Scientist: Which surface of the target does this binder cover?

Colleague: Mostly the faces of helices, with a few loop residues at the edge. It is a mixed surface: greasy patches broken up by polar side chains and exposed backbone. The target is a DUF3232 domain-containing protein from Gemmiger, and the binder is a nanobody. Structures and binding outcomes alike are computed from predicted interfaces; nobody has measured them.

Scientist: Here are the sequences, each numbered sequentially from its first residue.
Target: MTNIEKIKQLAGAVDTDLQEEVESVIINAGKYVAAVTTMECAALNLQNRKGEDYRSEVSRTDTARSRVHNAFIDSVNFANKLADSFGTEKIYTGGPERRDYGDFAFAIVKEIYDNRQ
Starting nanobody: QVQLVESGGGSVQAGGSLRLSCAASGNTSKIYAMGWFRQGPGKEREGVASIILFIGSAYYTDSVKGRFTISQDNAKNTIYLQMNSLKPEDTAMYFCAGKEFTPGNIFSVSSYDYWGRGTQVTVSS

A model of the two together, with the target as the first chain:
């Protein structure tokens, strides 16, 4: 099963009031990928132009990326607890590091992209 | 195979507006992001604006922020660049480009897989 299929299976297995919490994993993955892109664009501007305004923008966008990263990690961990409670397969069994969760977010987004018509 | 076809270029006076279009055809489901790049006389090709098609997030180089708007029409596999408050320094060949979900900065020329032939924009003072 793909990552999205596992998430959808869990969303179908949990109580109705928890379905949005489970599906938020997909939304948060998209937000994380966008936040990484935003930070990378700010960093490219600093590389091409020097100034304190660009350094502040890199710092702000990196802070925003980190917050979305945490939200994604929290949503994955909560979904895994729900999977245990409702007897489904865990949605994430990768490594424990923040980078490992980041790779998972990118994998989810790639699946969405690869499955577009 | 992906084809990108730009249109909407032309000549305008400083302060004017133009709207560029880029229609994608072929195996477009692989396209993660699309963007506009430009190359002025004697200059290297540079990123202008990009959009992530699934997420819808738009990104701009600082020189065009507040003046240019990138948008998409998913039903037509088309992106647009609305260019307002044009300046003579915006004069360039504008290229549409498409990027698969691969490593690389969304403004990096080398990270883009598909390229249109370009459309000329000329802004006179």
């Amino acid at each position: 099963m793909t990552n999205i299929e596992k998430i959808k299976q869990l969303a179908g297995a949990v109580d109705t009031d928890l379905q949005e919490e489970v599906e938020s994993v997909i939304i948060n993955a998209g937000k994380y990928v966008a936040a990484v892109t935003t930070m990378e664009c700010a960093a490219l501007n600093l590389q091409n132009r020097k100034g304190e305004d660009y350094r502040s923008e890199v710092s702000r966008t990196d802070t925003a990326r980190s917050r979305v990263h945490n939200a994604f990690i929290d949503s994955v961990n909560f979904a895994n607890k729900l999977a245990d409670s409702f007897g489904t397969e865990k949605i994430y069994t990768g490594g424990p590091e923040r980078r490992d969760y980041g790779d998972f977010a990118f994998a989810i987004v790639k699946e969405i992209y690869d499955n577009r018509q | 195979q992906v084809q990108l076809v730009e249109s909407g270029g032309g000549s305008v006076q400083a302060g004017g507006s133009l709207r560029l279009s880029c229609a994608a055809s072929g195996n477009t489901s692989k396209i993660y992001a699309m963007g506009w790049f430009r190359q002025g006389p004697g200059k290297e090709r540079e990123g202008v604006a990009s959009i992530i098609l699934f997420i819808g997030s738009a990104y701009y180089t600082d020189s065009v922020k507040g003046r240019f708007t990138i948008s998409q029409d998913n039903a037509k596999n088309t992106i647009y660049l609305q260019m307002n408050s044009l300046k003579p320094e915006d004069t360039a060949m504008y290229f549409c480009a498409g990027k698969e979900f691969t490593p690389g900065n969304i403004f990096s020329v080398s990270s883009y897989d598909y390229w249109g032939r370009g459309t000329q924009v000329t802004v006179s003072s």
What holds the starting design in place?

Colleague: In the model, binder Y32 in CDR1 sits against target V33 and Y113. In CDR2, binder Y59 hydrogen-bonds to the backbone of target A34 and lies over T37, T38 and C41. In CDR3, binder F101 meets target F106, V109 and K110, N105 hydrogen-bonds to the backbone of E40, I106 touches T37, and F107 covers C41 and L44.

Scientist: The first design has two edits, S29→Y in CDR1 and Y59→K in CDR2. Does it give better affinity than the working design?

Colleague: No, poorer predicted affinity, so the working design stays. S29 only grazes target Y113, R116 and Q117, but Y59 is a major contact. Neither new side chain gets a reliable placement. Lysine has no aromatic ring and carries a charge, which probably suits the Y59 site badly.

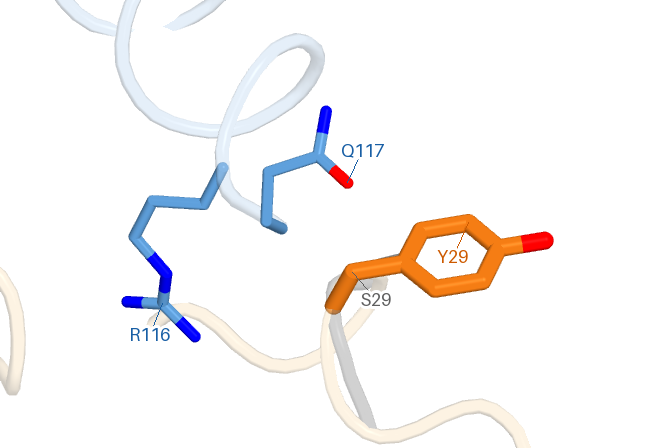
S29→Y near target R116 and Q117, with the variant laid onto the earlier pose; old side chain gray, new one orange, target residues blue. Only one of the repeated predictions is pictured each time, with dashes for its possible hydrogen bonds; the description keeps to bonds found in a majority of the models.

Scientist: Next, F54→L in CDR2 with F101→L in CDR3. Better or worse?

Colleague: Worse, by prediction, and neither edit is kept. F54 has just a light touch on target R116, while F101 rests on F106, V109 and K110. The model can't place either leucine with confidence. Leucine is greasy but lacks the ring, which may matter at 101.

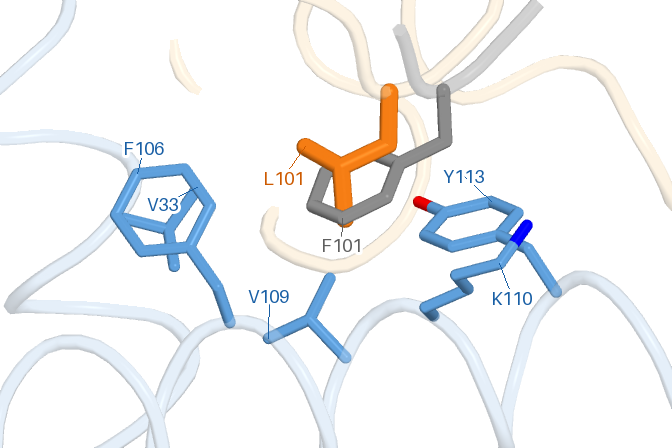
F101→L, with target V33, F106, V109, K110 and Y113.

Scientist: Compare the design carrying L53→F in CDR2 and I106→L in CDR3 with the working design. Which binds more tightly?

Colleague: The working design, according to the model, so it stands. L53 has no lasting target contact, whereas I106 touches T37. Both replacements end up without a dependable position. Isoleucine and leucine are equally greasy and alike in size, so the contacts don't really explain this result.

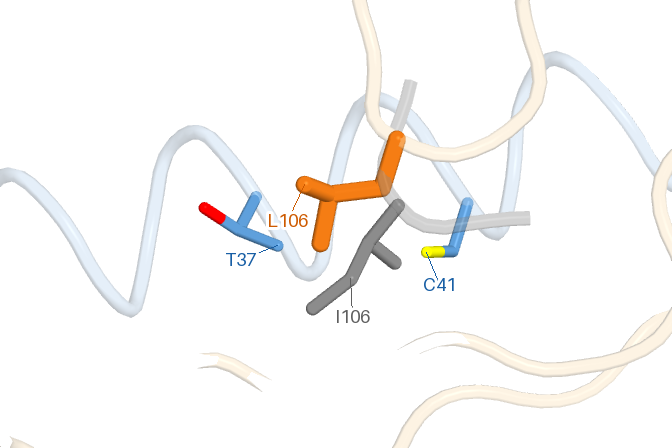
I106→L, with target T37 and C41.

Scientist: Should I expect T28→I and Y32→I, both in CDR1, to leave binding intact or change it?

Colleague: Expect a change for the worse; the working design is unchanged. T28 merely brushes target R116, but Y32 packs against V33 and Y113, and the predicted placement of both isoleucines is uncertain. Losing the aromatic ring at 32 is a likely cost.

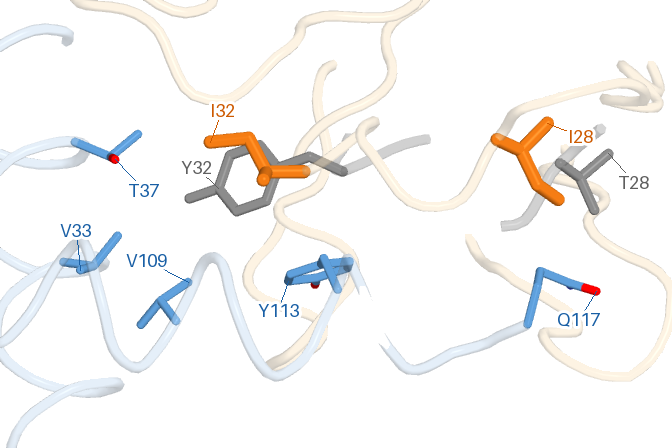
Y32→I and T28→I, with target V33, T37, V109, Y113 and Q117.

Scientist: Could L53→I in CDR2 with F101→Y in CDR3 weaken the interaction?

Colleague: Yes, it likely does, and the edits are dropped. L53 again has no steady partner to lose. F101 has its greasy contacts with target F106 and V109, plus K110, and Y101 can't be placed reliably there. Tyrosine keeps the ring but adds a polar hydroxyl, which may be unwelcome.

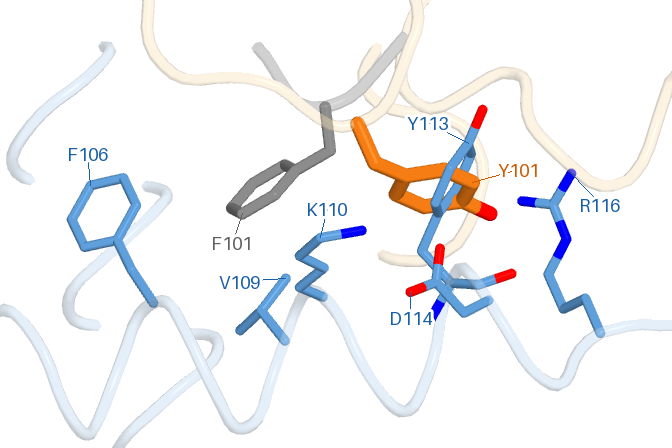
F101→Y, laid onto the earlier pose, with target F106, V109, K110, Y113, D114 and R116.

Scientist: Now Y32→H in CDR1 and Y59→F in CDR2. Better affinity?

Colleague: No, poorer affinity is predicted, and the working design holds. Y32 loses its settled position against target V33 and Y113. At 59, phenylalanine keeps the ring but has no hydroxyl, so it can't make the side-chain hydrogen bond to the backbone of A34. That loss probably contributes, though the two edits can't be separated.

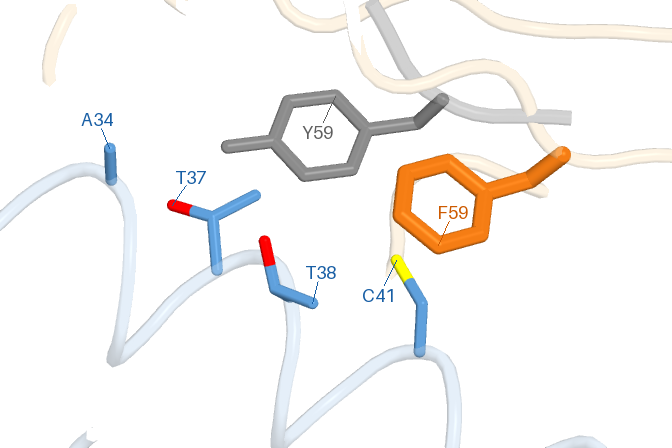
Y59→F, with target A34, T37, T38 and C41.

Scientist: K30→Y and Y32→F, both in CDR1: better or worse?

Colleague: Worse, in the prediction, so neither is carried forward. K30 makes slight contact with target Y113, and Y32 packs on Y113 and V33. Neither new ring is placed confidently. Y32→F removes only a hydroxyl, and no hydrogen bond is seen from Y32, so the contacts leave the result unexplained.

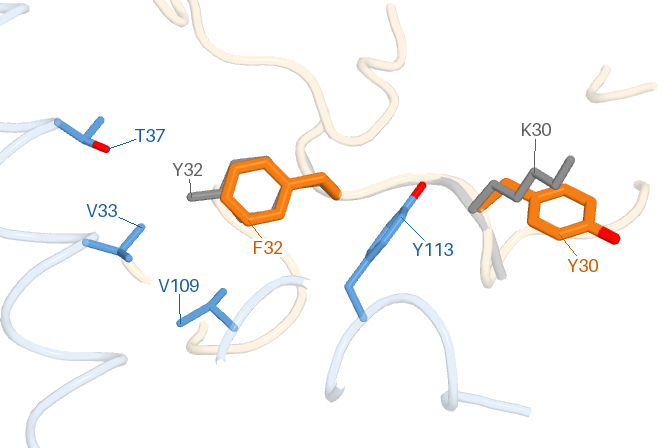
Y32→F and K30→Y, laid onto the earlier pose, with target V33, T37, V109 and Y113.

Scientist: Take I55→L in CDR2 with F107→L in CDR3. Which binds more tightly, this or the working design?

Colleague: The new design, by a large predicted margin, and it becomes the working design. I55 hardly meets target G30 and A34, while L55 packs on G30 and V33. L107 keeps the contact with C41 but gives up L44. A greasy side chain reaching V33 is a plausible gain, but the pair is tested together, so neither edit earns sole credit.

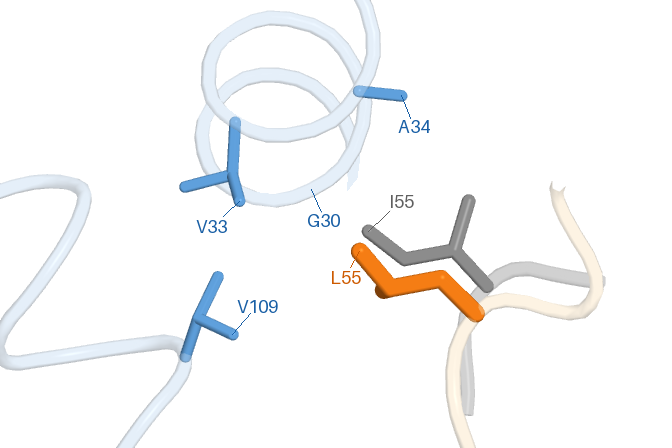
I55→L, with target G30, V33, A34 and V109.

Scientist: On that new background, do N105→G and I106→P in CDR3 leave binding intact?

Colleague: No, expect a change much for the worse; both are discarded. N105 hydrogen-bonds through its side chain to the backbone of target E40 and packs on L44, while I106 sits on T37. Glycine has no side chain to make that bond, a likely part of the loss. Neither replacement has a trustworthy position.

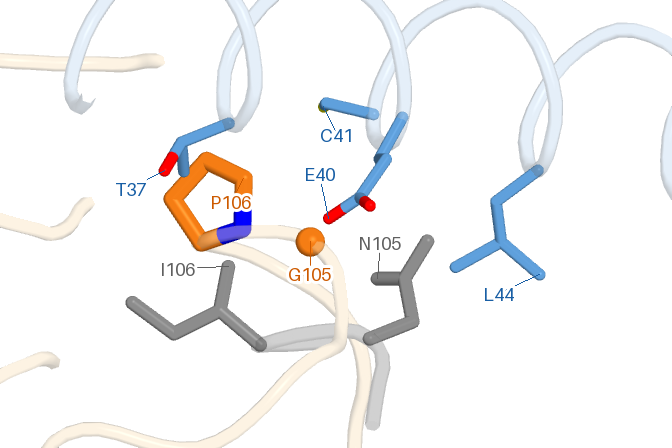
I106→P and N105→G, with target T37, E40, C41 and L44.

Scientist: Could I31→F in CDR1 with S108→R in CDR3 weaken the interaction?

Colleague: Unlikely; binding is predicted to strengthen, and this is now the working design. The contacts don't show why. F31 still only skims target Y113 and no longer reaches R116. R108 makes light contact with L44 and, being longer than serine, also with Q47. Binder S29 even loses its packing on Q117.

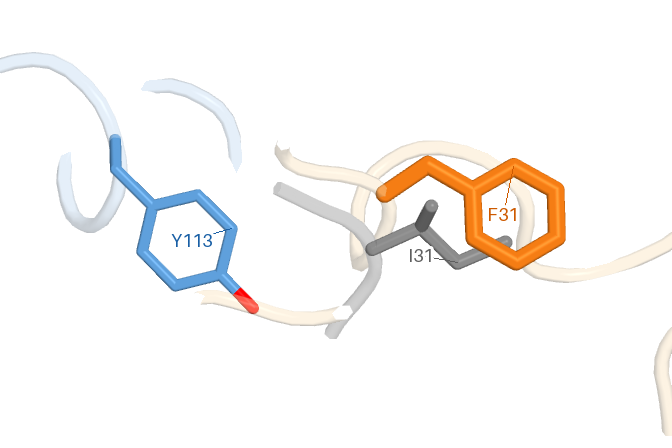
I31→F, with target Y113.

Scientist: What about L53→I in CDR2 and L107→F in CDR3, which restores the starting residue at 107? Better affinity?

Colleague: No, much poorer affinity is predicted, and L107 stays. L53 contributes only a faint touch on target R116, while L107 packs on C41. Neither replacement settles. The bulkier phenylalanine may fit less well on this background, though L53→I could share the blame.

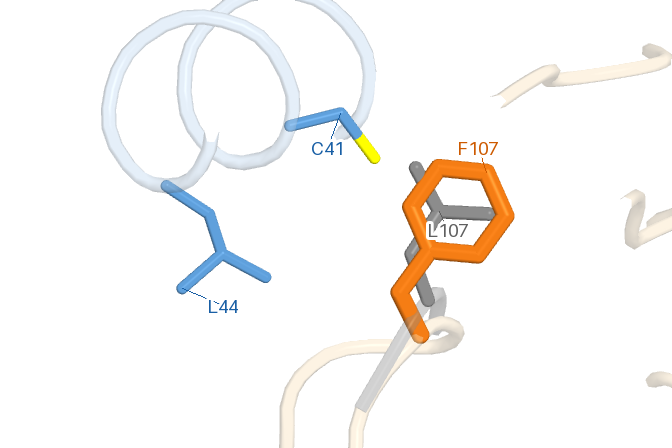
L107→F, with target C41 and L44.

Scientist: K30→Y returns, now with Y32→M, both in CDR1. Better or worse?

Colleague: Far worse, the model predicts, so the working design remains. K30 now makes a backbone hydrogen bond to target Y113, and Y32 packs on the same residue. Both replacements lose a dependable placement. Methionine is greasy but not aromatic, probably a poor stand-in for Y32.

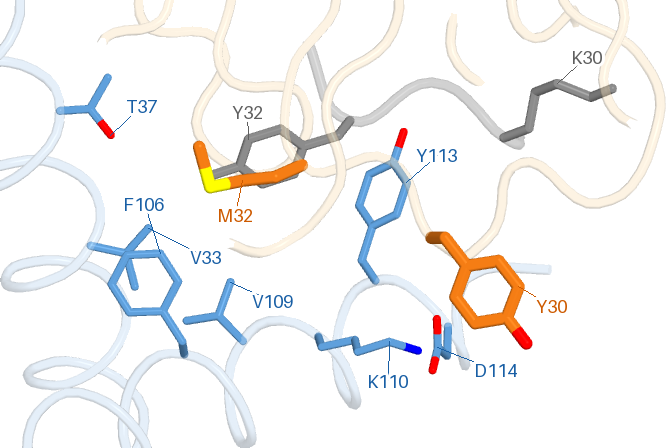
Y32→M and K30→Y, with target V33, T37, F106, V109, K110, Y113 and D114.

Scientist: Compare F54→Y in CDR2 plus F101→N in CDR3 with the working design. Which is tighter?

Colleague: The working design, by a wide predicted margin, so it is kept. F54 now packs on target V109, I112, Y113 and R116, and Y54 loses only I112. F101 packs on K110 and Y113 with a backbone hydrogen bond to Y113; N101 just grazes K110. Asparagine is small and polar, likely a bad trade there. A new hydrogen bond from R108 to Q47 doesn't make up for it.

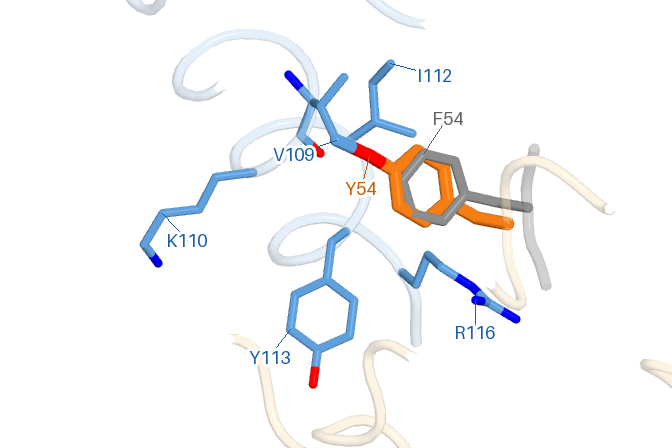
F54→Y, with target V109, K110, I112, Y113 and R116.

Scientist: K30→F in CDR1 with L55→S in CDR2: does binding stay intact?

Colleague: No, it should change sharply for the worse, and neither edit is adopted. K30's backbone bond to target Y113 and L55's packing on G30 and V33 both lose their confident placement. Serine is small and polar, so it probably covers V33 poorly.

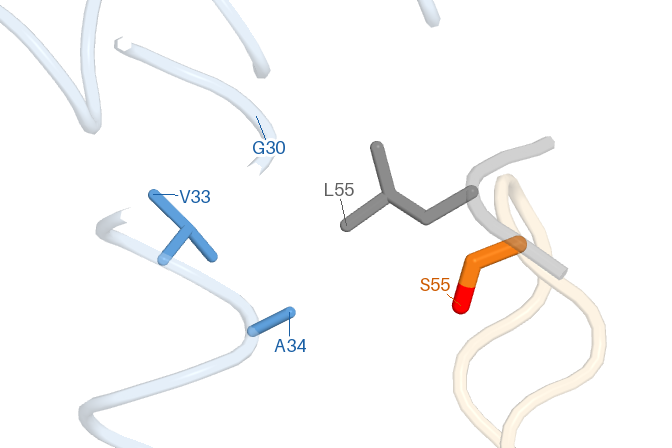
L55→S, with target G30, V33 and A34.

Scientist: Could S29→I in CDR1 and F54→V in CDR2 weaken the interaction?

Colleague: Unlikely; it is predicted to strengthen, and the design is carried forward. That is surprising edit by edit: S29 gives up a backbone hydrogen bond to target Q117, and the smaller V54 keeps Y113 and R116 but loses V109 and I112. Elsewhere, K30 gains packing on Y113 and a side-chain hydrogen bond to the backbone of D114, and L55 adds A34. Those gains may outweigh the losses.

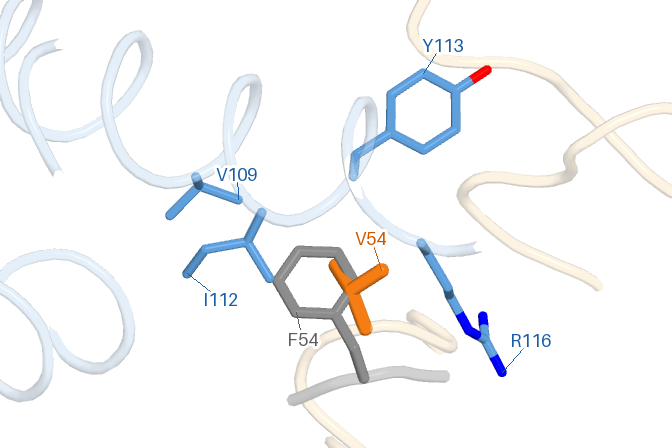
F54→V, with target V109, I112, Y113 and R116.

Scientist: So which design is best overall?

Colleague: This latest one, predicted to bind far better than the start. It combines S29→I, I31→F, F54→V, I55→L, F107→L and S108→R.
Final nanobody: QVQLVESGGGSVQAGGSLRLSCAASGNTIKFYAMGWFRQGPGKEREGVASIILVLGSAYYTDSVKGRFTISQDNAKNTIYLQMNSLKPEDTAMYFCAGKEFTPGNILRVSSYDYWGRGTQVTVSS

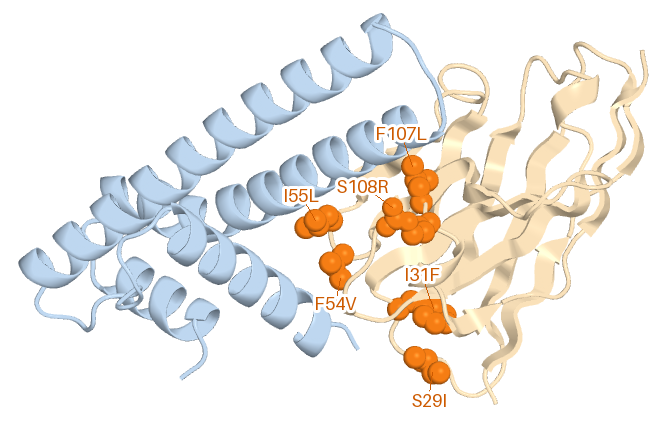
The whole final complex, target pale blue and binder pale orange, with side chains that differ from the start as orange spheres.

Scientist: What does this target want from a binder?

Colleague: The predictions favor tyrosine at 32, against target Y113; isoleucine, histidine, phenylalanine and methionine all fare worse, though always beside another edit. They favor tyrosine at 59, for both its ring and its bond to the A34 backbone. At 101 they favor phenylalanine over leucine, tyrosine or asparagine, beside V109, K110 and Y113.

Leucine at 55 suits the greasy patch around G30, V33 and A34, and serine there looks like a mistake. Leucine at 107 looks better than phenylalanine over C41. Keep N105 for the E40 backbone and I106 over T37, and keep K30 near Y113 and D114. Position 54 tolerates valine, at least alongside I29.

Avoid putting small or polar side chains where greasy ones pack, or removing a side chain that bonds to the target's backbone. Since every design pairs two edits, treat each single-position lesson as likely, not proven.